# Fitting a minibinder to the strands of a DUF1934 protein

The surface this binder covers is built mostly of β-strands, with an edge open to backbone hydrogen bonding and hydrophobic patches bordered by charged residues. It belongs to a DUF1934 domain-containing protein from Fusobacterium. The 90-residue minibinder meets it mainly through two strands and its second helix.

Target sequence: MEGELKENIENINFFLKNSQNEYSIKLENKELSLIRNSENKLNINLKFNGEKNNFFYEIENFKQNFLVLGEKYSYNIKNKSFEFSYLLLDENHDEINKITITVEQL

Starting binder: MSLEERIAELKEEIRELEKAVIIQRQNGKPQTFTFPLLDEEAEDAPPSTFEPTPPGYNPGDMYLEARVRLEIARERLRELERERERGRGN

Folding the sequences together gives this model.
Amino acid sequence: MEGELKENIENINFFLKNSQNEYSIKLENKELSLIRNSENKLNINLKFNGEKNNFFYEIENFKQNFLVLGEKYSYNIKNKSFEFSYLLLDENHDEINKITITVEQL
Amino acid sequence: MSLEERIAELKEEIRELEKAVIIQRQNGKPQTFTFPLLDEEAEDAPPSTFEPTPPGYNPGDMYLEARVRLEIARERLRELERERERGRGN
Repeated sequence: MEGELKENIENINFFLKNSQNEYSIKLENKELSLIRNSENKLNINLKFNGEKNNFFYEIENFKQNFLVLGEKYSYNIKNKSFEFSYLLLDENHDEINKITITVEQL
Repeated sequence: MSLEERIAELKEEIRELEKAVIIQRQNGKPQTFTFPLLDEEAEDAPPSTFEPTPPGYNPGDMYLEARVRLEIARERLRELERERERGRGN
């Protein structure tokens, strides 16, 4: 149902928590910040313009740098759900994984 | 446990992590996660409880975790090997 999507959504700010993780998902100026604060810290920034970005993944204060490429994001008005996807890339810029994250209002 | 036994145990852990890195790279299957949404107007309120994700099941990071834990194990191995060399110098 693509007619229900908002392509021009400008601002999203979600804070999600369970017993093990805290997530912050923020969309601003067509850029998305995904931050997870837990034992396995994650801080990803996605631009959705074909530009690849570096990010750090941290366990026990040991950080390593990785590469991501934002694919798309959308907000489904009917389902009240926000969705975005990105690719995780290796040092040779080859795709390792595709990740899709959906945040829905229950 | 002796220093040599600790080194041997860590080398085995490194081999298992190296296998995990290879396996996670070969699993190019897309991963999808769904989280319950907090009401935006309650941005500063305590987050709603959502279905817990098992500790090893995080959005897009099984490969990342294996890579980072491998580096941690390798750094610890280097530390233990330096400790062994100091003992031999005495």

All complexes here are computer models, and the binding outcomes drawn from them are predictions rather than measurements. Each trial makes mutations in the current lead, the best binder so far.

## The first strand and nearby loops

Trial 1. Binder P30, near the start of the first strand, only grazes target K98. What does P30D do?

Result: The mutation is computed to be favorable and is kept. D30 also hardly meets the target, but binder R25 and G28 gain backbone hydrogen bonds to target N97, and binder K29 pairs with target K98. Removing the rigid proline probably lets the neighboring backbone settle into place.

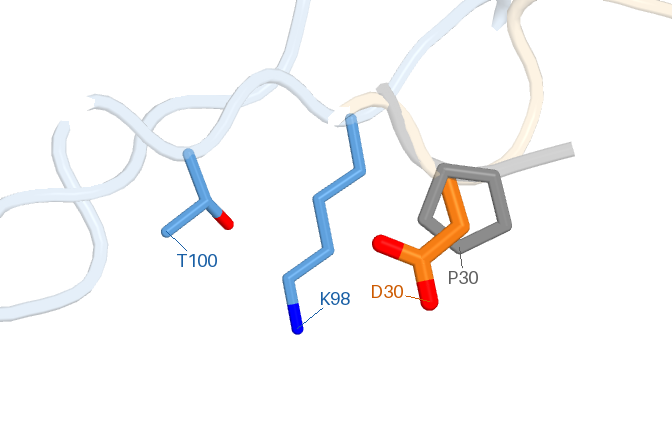
P30D beside target K98 and T100, with the old side chain gray, the new one orange and target residues blue. Each close-up shows one of several predicted models, with close polar atoms joined by dashes; the description keeps to bonds found in a majority of the models.

Trial 2. Binder Q31 pairs through its backbone with target K98 and T100, binder S48 does likewise with target K17, and binder P59 rests on target Y23 and I101. How do Q31G, S48A and P59V fare together?

Result: They are predicted to be severely damaging, and the lead stands. The binder can no longer be placed reliably. Flexible glycine may loosen the strand, though any of the mutations could be responsible.

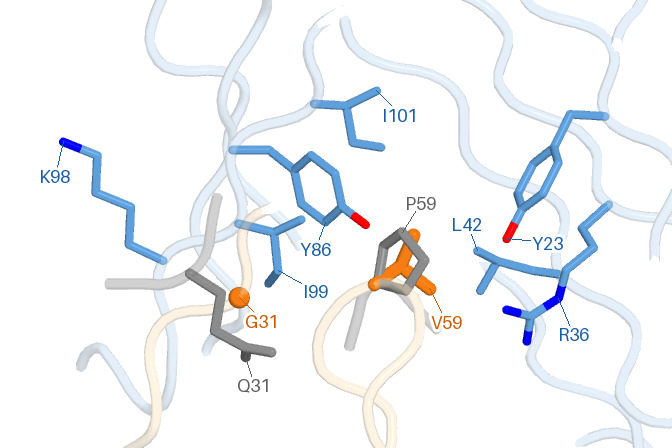
P59V and Q31G, with target residues including Y23, K98, I99 and I101.

Trial 3. What about Q31L with R69Y, given that binder Q31 pairs with target K98 and T100 and binder R69 lies against target I59?

Result: This pair is computed to be strongly unfavorable and is discarded. No dependable binding arrangement emerges. Both sets that replace Q31 fare badly, hinting that glutamine matters here, but neither tests it alone.

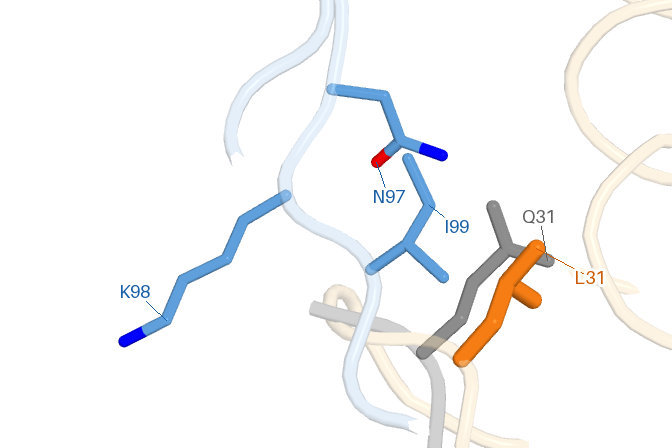
Q31L near target N97, K98 and I99.

Trial 4. Binder G28 makes a backbone hydrogen bond to target N97, binder F33 touches target I99 while pairing with T100 and T102, and binder R67 leans on target F66. What follows from G28P, F33M and R67K?

Result: Predicted to be advantageous, all three enter the current lead. P28 makes little contact, M33 keeps the strand pairing, and K67 and binder R25 both gain salt bridges to target E91. Better charge pairing may explain the gain, although no mutation can be credited individually.

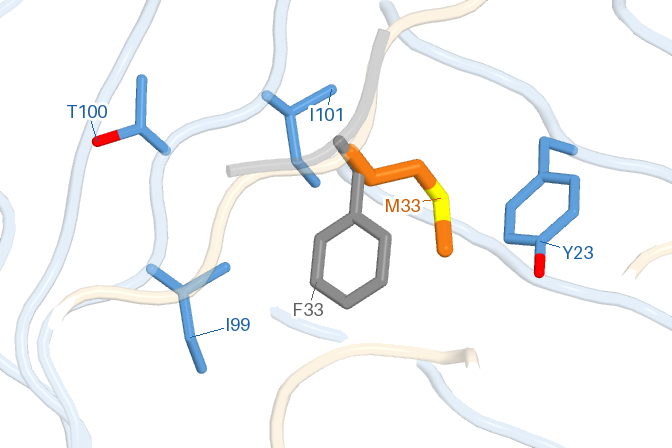
F33M among target Y23, I99, T100 and I101.

## The second helix and the paired strands

Trial 5. On the second helix, binder D61 forms a salt bridge with target R36, and binder Y63 covers target F66, L88 and I96. What happens with D61S and Y63R?

Result: The combination is predicted to be highly damaging and is dropped. The binder's placement becomes uncertain. Plausibly, it is costly to give up a salt bridge while bringing charge onto a hydrophobic patch.

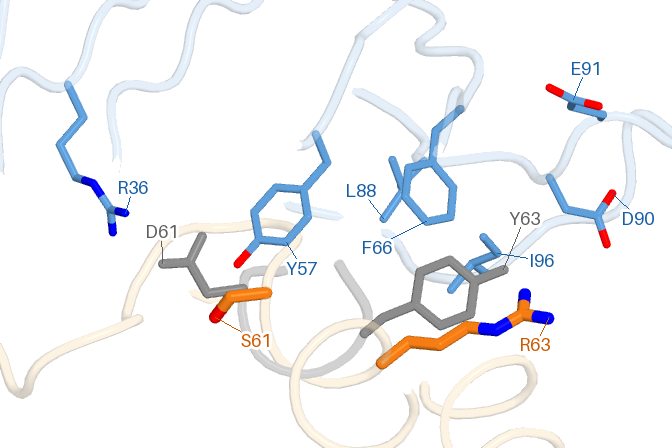
Y63R and D61S, with target residues including R36, F66, L88 and I96.

Trial 6. Binder P36 touches target L106, while binder P52, on the second strand, has no consistent partner. How do P36R and P52E change things?

Result: Together they are computed to be favorable and are carried forward. The binder's new R36 forms a salt bridge with target E104, E52 brushes target N18 and Y23, and binder S48 pairs with target K17. Both the added charge pair and the removal of prolines from strands could contribute.

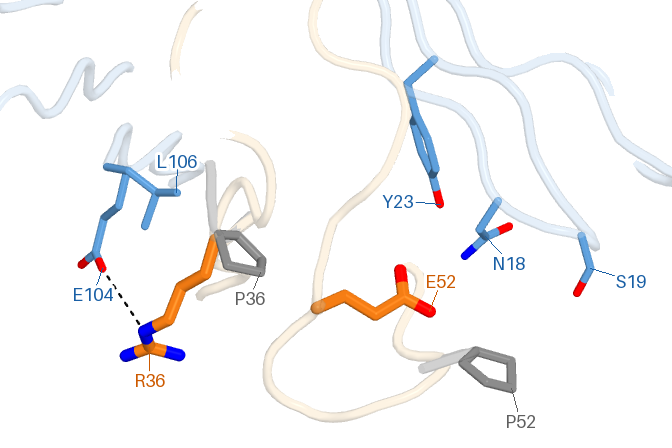
P36R and P52E with target N18, S19, Y23, E104 and L106.

Trial 7. Binder D30 lies against target K98, close to the like charge of target E95, and binder L64 nestles among target F55, Y57, F66 and L88. What do D30W and L64F bring?

Result: The pair is computed to be unfavorable, so the lead is unchanged. W30 removes the like-charge contact, and F64 additionally reaches target L89 and I96. However, binder Y63 loses target F66 and binder R25 trades its bridge to target E91 for one to D94, suggesting that the added bulk displaces neighbors.

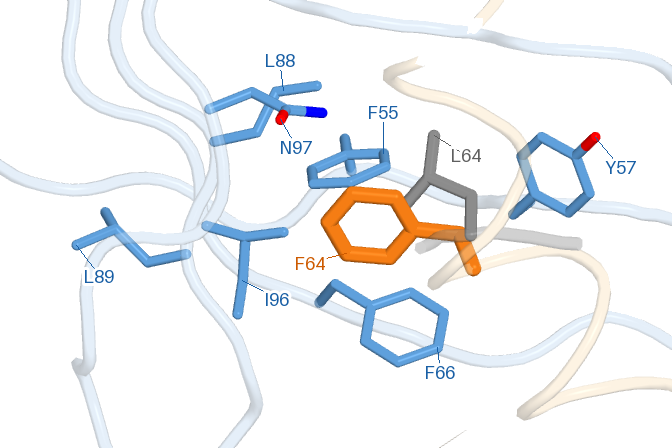
L64F amid target residues including F55, Y57, F66 and L88.

Trial 8. Binder F35 contacts target L16, Y23, I25, I101 and V103, binder Q24 skims target I96, and binder E41 has no lasting contact. What is the effect of Q24M, F35L and E41D?

Result: This set is predicted to be advantageous and gives the new lead. M24 and D41 remain peripheral. L35 gives up target I25 but keeps its other partners, while binder M33 gains target Y23 and I101. The smaller leucine may leave room for that methionine, though it is not tested alone.

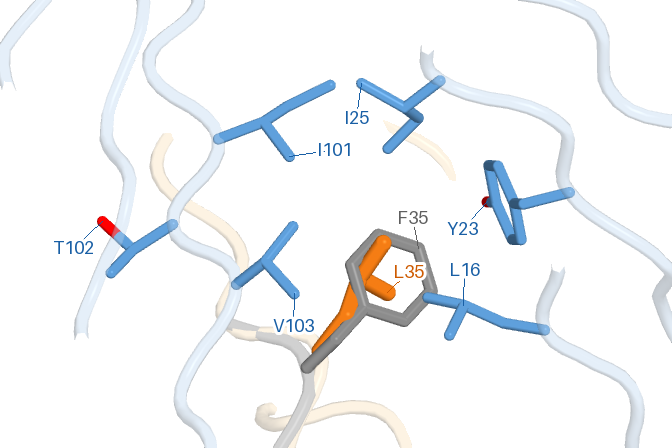
F35L with target residues including L16, Y23, I25, I101 and V103.

Trial 9. Binder M33 sits on target Y23 and I101, binder E52 hydrogen-bonds to target N18 and N21, and binder E75 touches target F62. How does the design respond to M33V, E52D and E75G?

Result: They are predicted to be tolerated, with no clear change, and are not adopted. V33 retains its backbone pairing and target I101, D52 retains target N18, and G75 loses contact. New contacts elsewhere, such as binder T32 against target T100, may offset the losses.

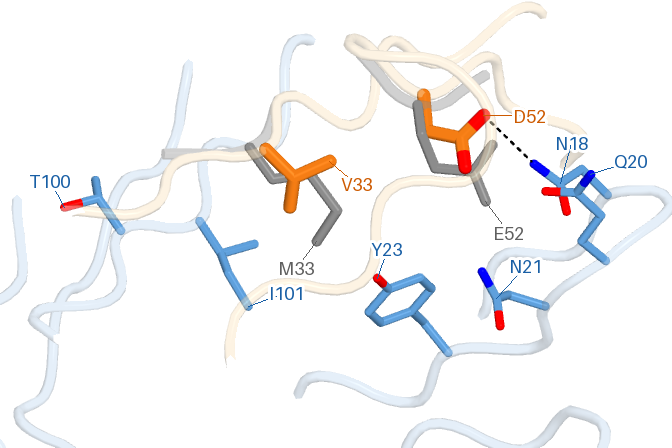
M33V and E52D near target residues including N18, N21, Y23 and I101.

## The helices and their charged borders

Trial 10. From the first helix, binder R25 forms a salt bridge with target D90 and touches target I96. What does R25K do?

Result: The swap is computed to be roughly neutral, and the lead keeps arginine. K25 touches target D90 and I96 and bridges to E91 instead. This acidic loop seems to accept either long, positive side chain.

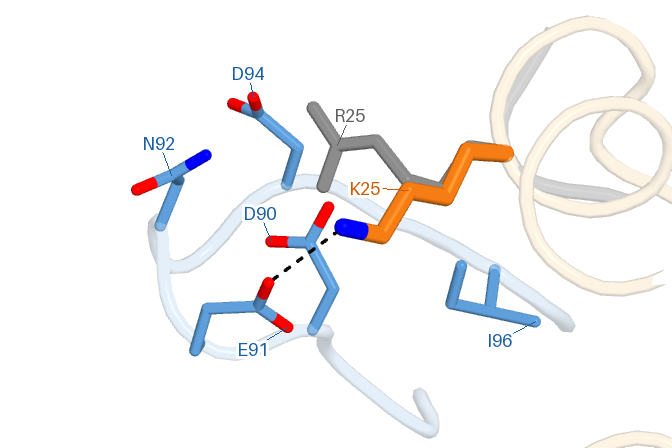
R25K beside target D90, E91, N92, D94 and I96.

Trial 11. Binder T34 touches target E104, and binder L64 sits among target F55, Y57, F66 and L88. Binder K67 meets target Q64 and F66 and bridges to E91. What comes of T34V, L64M and K67H?

Result: Predicted to be damaging, the set is left behind. V34 and M64 preserve the earlier contacts, with M64 adding target L42, but H67 keeps only target F66. Histidine is shorter than lysine and mostly uncharged, so the lost salt bridge is one plausible cause.

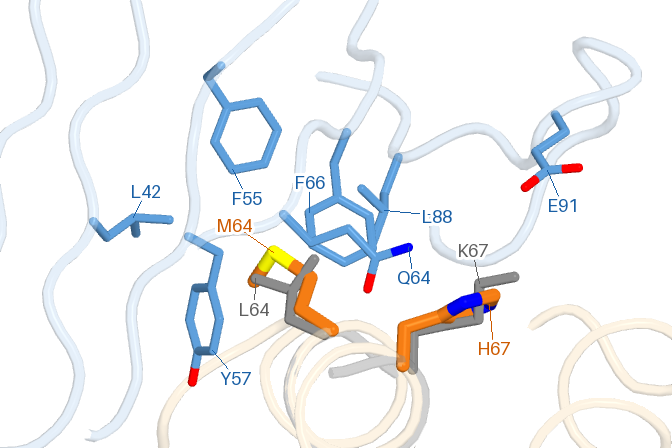
L64M and K67H with target residues including L42, F66, L88 and E91.

Trial 12. Binder V68 tucks against target Y57, I59, F62, Q64 and F66. How does V68Y fare?

Result: Tyrosine is computed to be unfavorable, and valine stays. Y68 makes a backbone hydrogen bond to target Q64 but loses Y57 and F66. Binder E65 and R69 also leave target I59, and R69 loses its bridge to target E60. The large ring probably pushes this stretch of helix away.

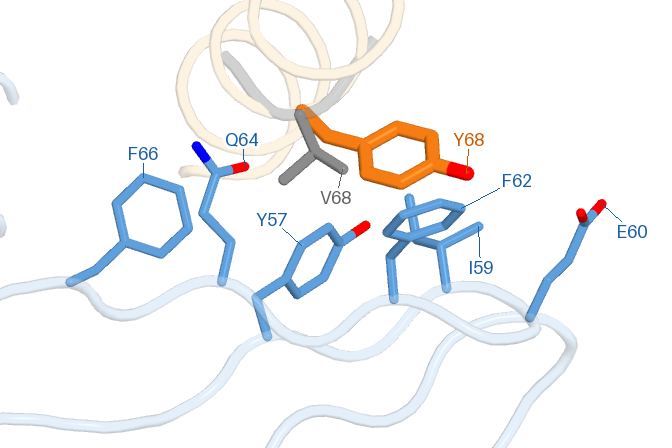
V68Y among target Y57, I59, E60, F62, Q64 and F66.

Trial 13. What happens when binder D61, the salt-bridge partner of target R36, is lengthened by D61E?

Result: The mutation is predicted to be damaging and is not kept. E61 holds the bridge and adds contact with target Y57, while binder P28 and Q31 lose their packing against target E95 and N97, respectively. The local contacts do not explain the outcome.

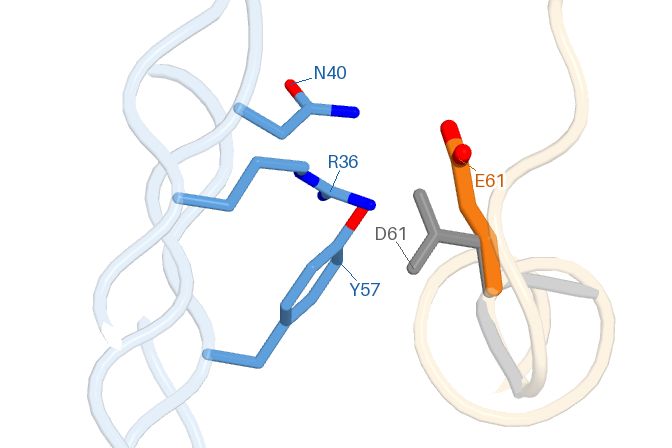
D61E near target R36, N40 and Y57.

## The hydrophobic patches and their rims

Trial 14. Binder D30 rests on target K98 near E95, and binder L35 fits against target L16, Y23, I101 and V103. What do D30E and L35E do?

Result: The pair is computed to be unfavorable and is set aside. E30 still touches target K98. E35 keeps its backbone pairing but, of those side-chain partners, only target L16. A carboxylate is likely a poor match for this oily patch, where it would have to shed water.

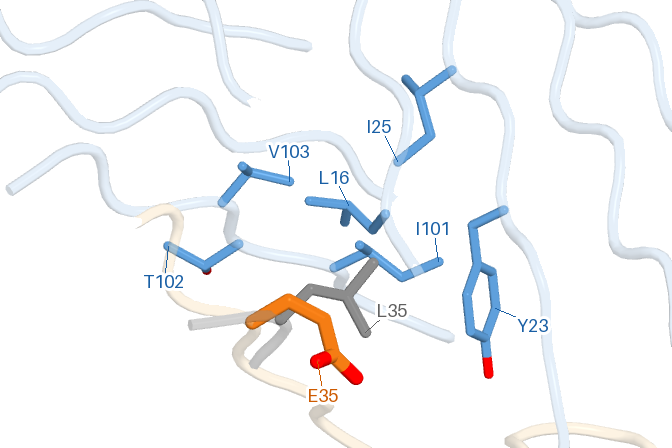
L35E with target residues including L16, Y23, I101 and V103.

Trial 15. Binder R25 bridges to target D90 and touches I96, while binder E43, in a loop, hydrogen-bonds to target Q105. What about R25G with E43K?

Result: These mutations are predicted to be damaging, leaving the lead as it is. G25 has no salt bridge and scarcely reaches target I96, and K43 finds no stable partner. Since lysine is tolerated at position 25, losing a long positive side chain may matter, but E43K could share the blame.

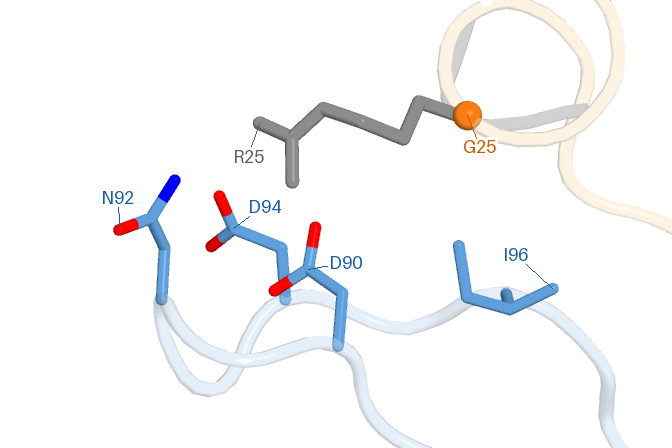
R25G beside target D90, N92, D94 and I96.

Trial 16. Binder L37 contacts target F14, L16, V103, E104 and Q105, binder E40 grazes target L106, and binder Y63 covers target F66, L88 and I96. How do L37F, E40D and Y63I play out?

Result: The trio is computed to be unfavorable and is not retained. F37 keeps leucine's partners and adds backbone pairing with target L106, while D40 has no regular contact. I63 reaches only target I96, making the missing aromatic ring a reasonable suspect.

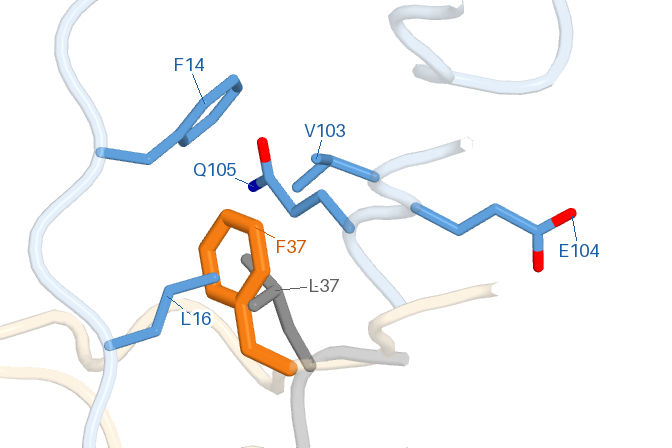
L37F among target F14, L16, V103, E104 and Q105.

Trial 17. With binder Y63 on target F66, L88 and I96, and binder R69 touching target I59 and bridging to E60, what is the effect of Y63K and R69M?

Result: They are predicted to be severely damaging and are rejected. The modeled complex is too uncertain to read contacts from. Every set replacing Y63 loses ground, most sharply when that position becomes charged, which suggests a preference for its ring, although other mutations always accompany the change.

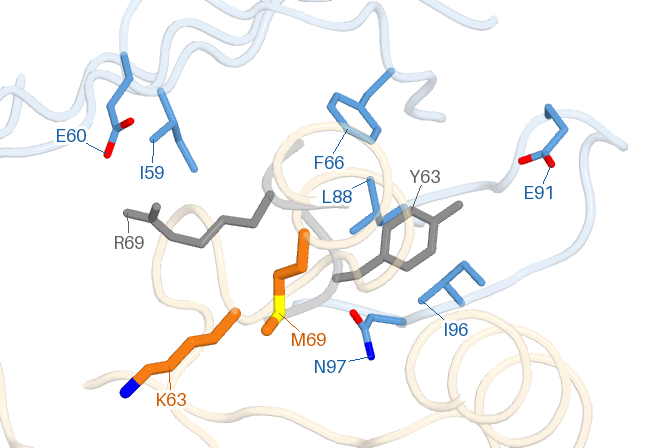
Y63K and R69M, overlaid on the earlier design's pose, with target residues including I59, E60, F66, L88 and I96.

## The whole interface

The best design is the lead from trial 8, predicted to be far more favorable than the start. It carries Q24M, G28P, P30D, F33M, F35L, P36R, E41D, P52E and R67K.

Final binder: MSLEERIAELKEEIRELEKAVIIMRQNPKDQTMTLRLLDEDAEDAPPSTFEETPPGYNPGDMYLEAKVRLEIARERLRELERERERGRGN

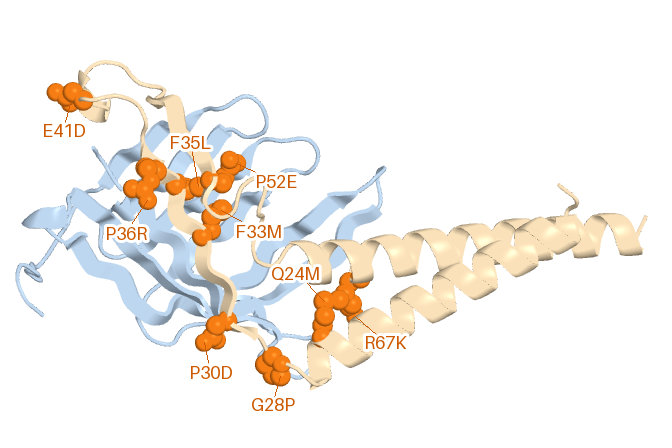
The final complex, with the target pale blue, the binder pale orange and side chains that differ from the start as orange spheres.

The predictions favor a binder strand, positions 29 to 37, that pairs along target I96 to E104, with prolines removed and Q31 retained. Moderate hydrophobic side chains suit binder positions 33, 35 and 37, facing target L16, Y23, I101 and V103. On the second helix, they favor aromatic Y63, leucine at 64 and compact V68 against the patch around target Y57, F66 and L88.

Around these cores, the favored design matches charges: positive binder residues at 25, 36, 67 and 69 meet target D90, E104, E91 and E60, respectively, and the short aspartate at binder 61 meets target R36. The predictions argue against a bulky ring at binder 68 or a longer acid at 61 and, less directly, against charge at 35 or 63 and the loss of bordering salt bridges.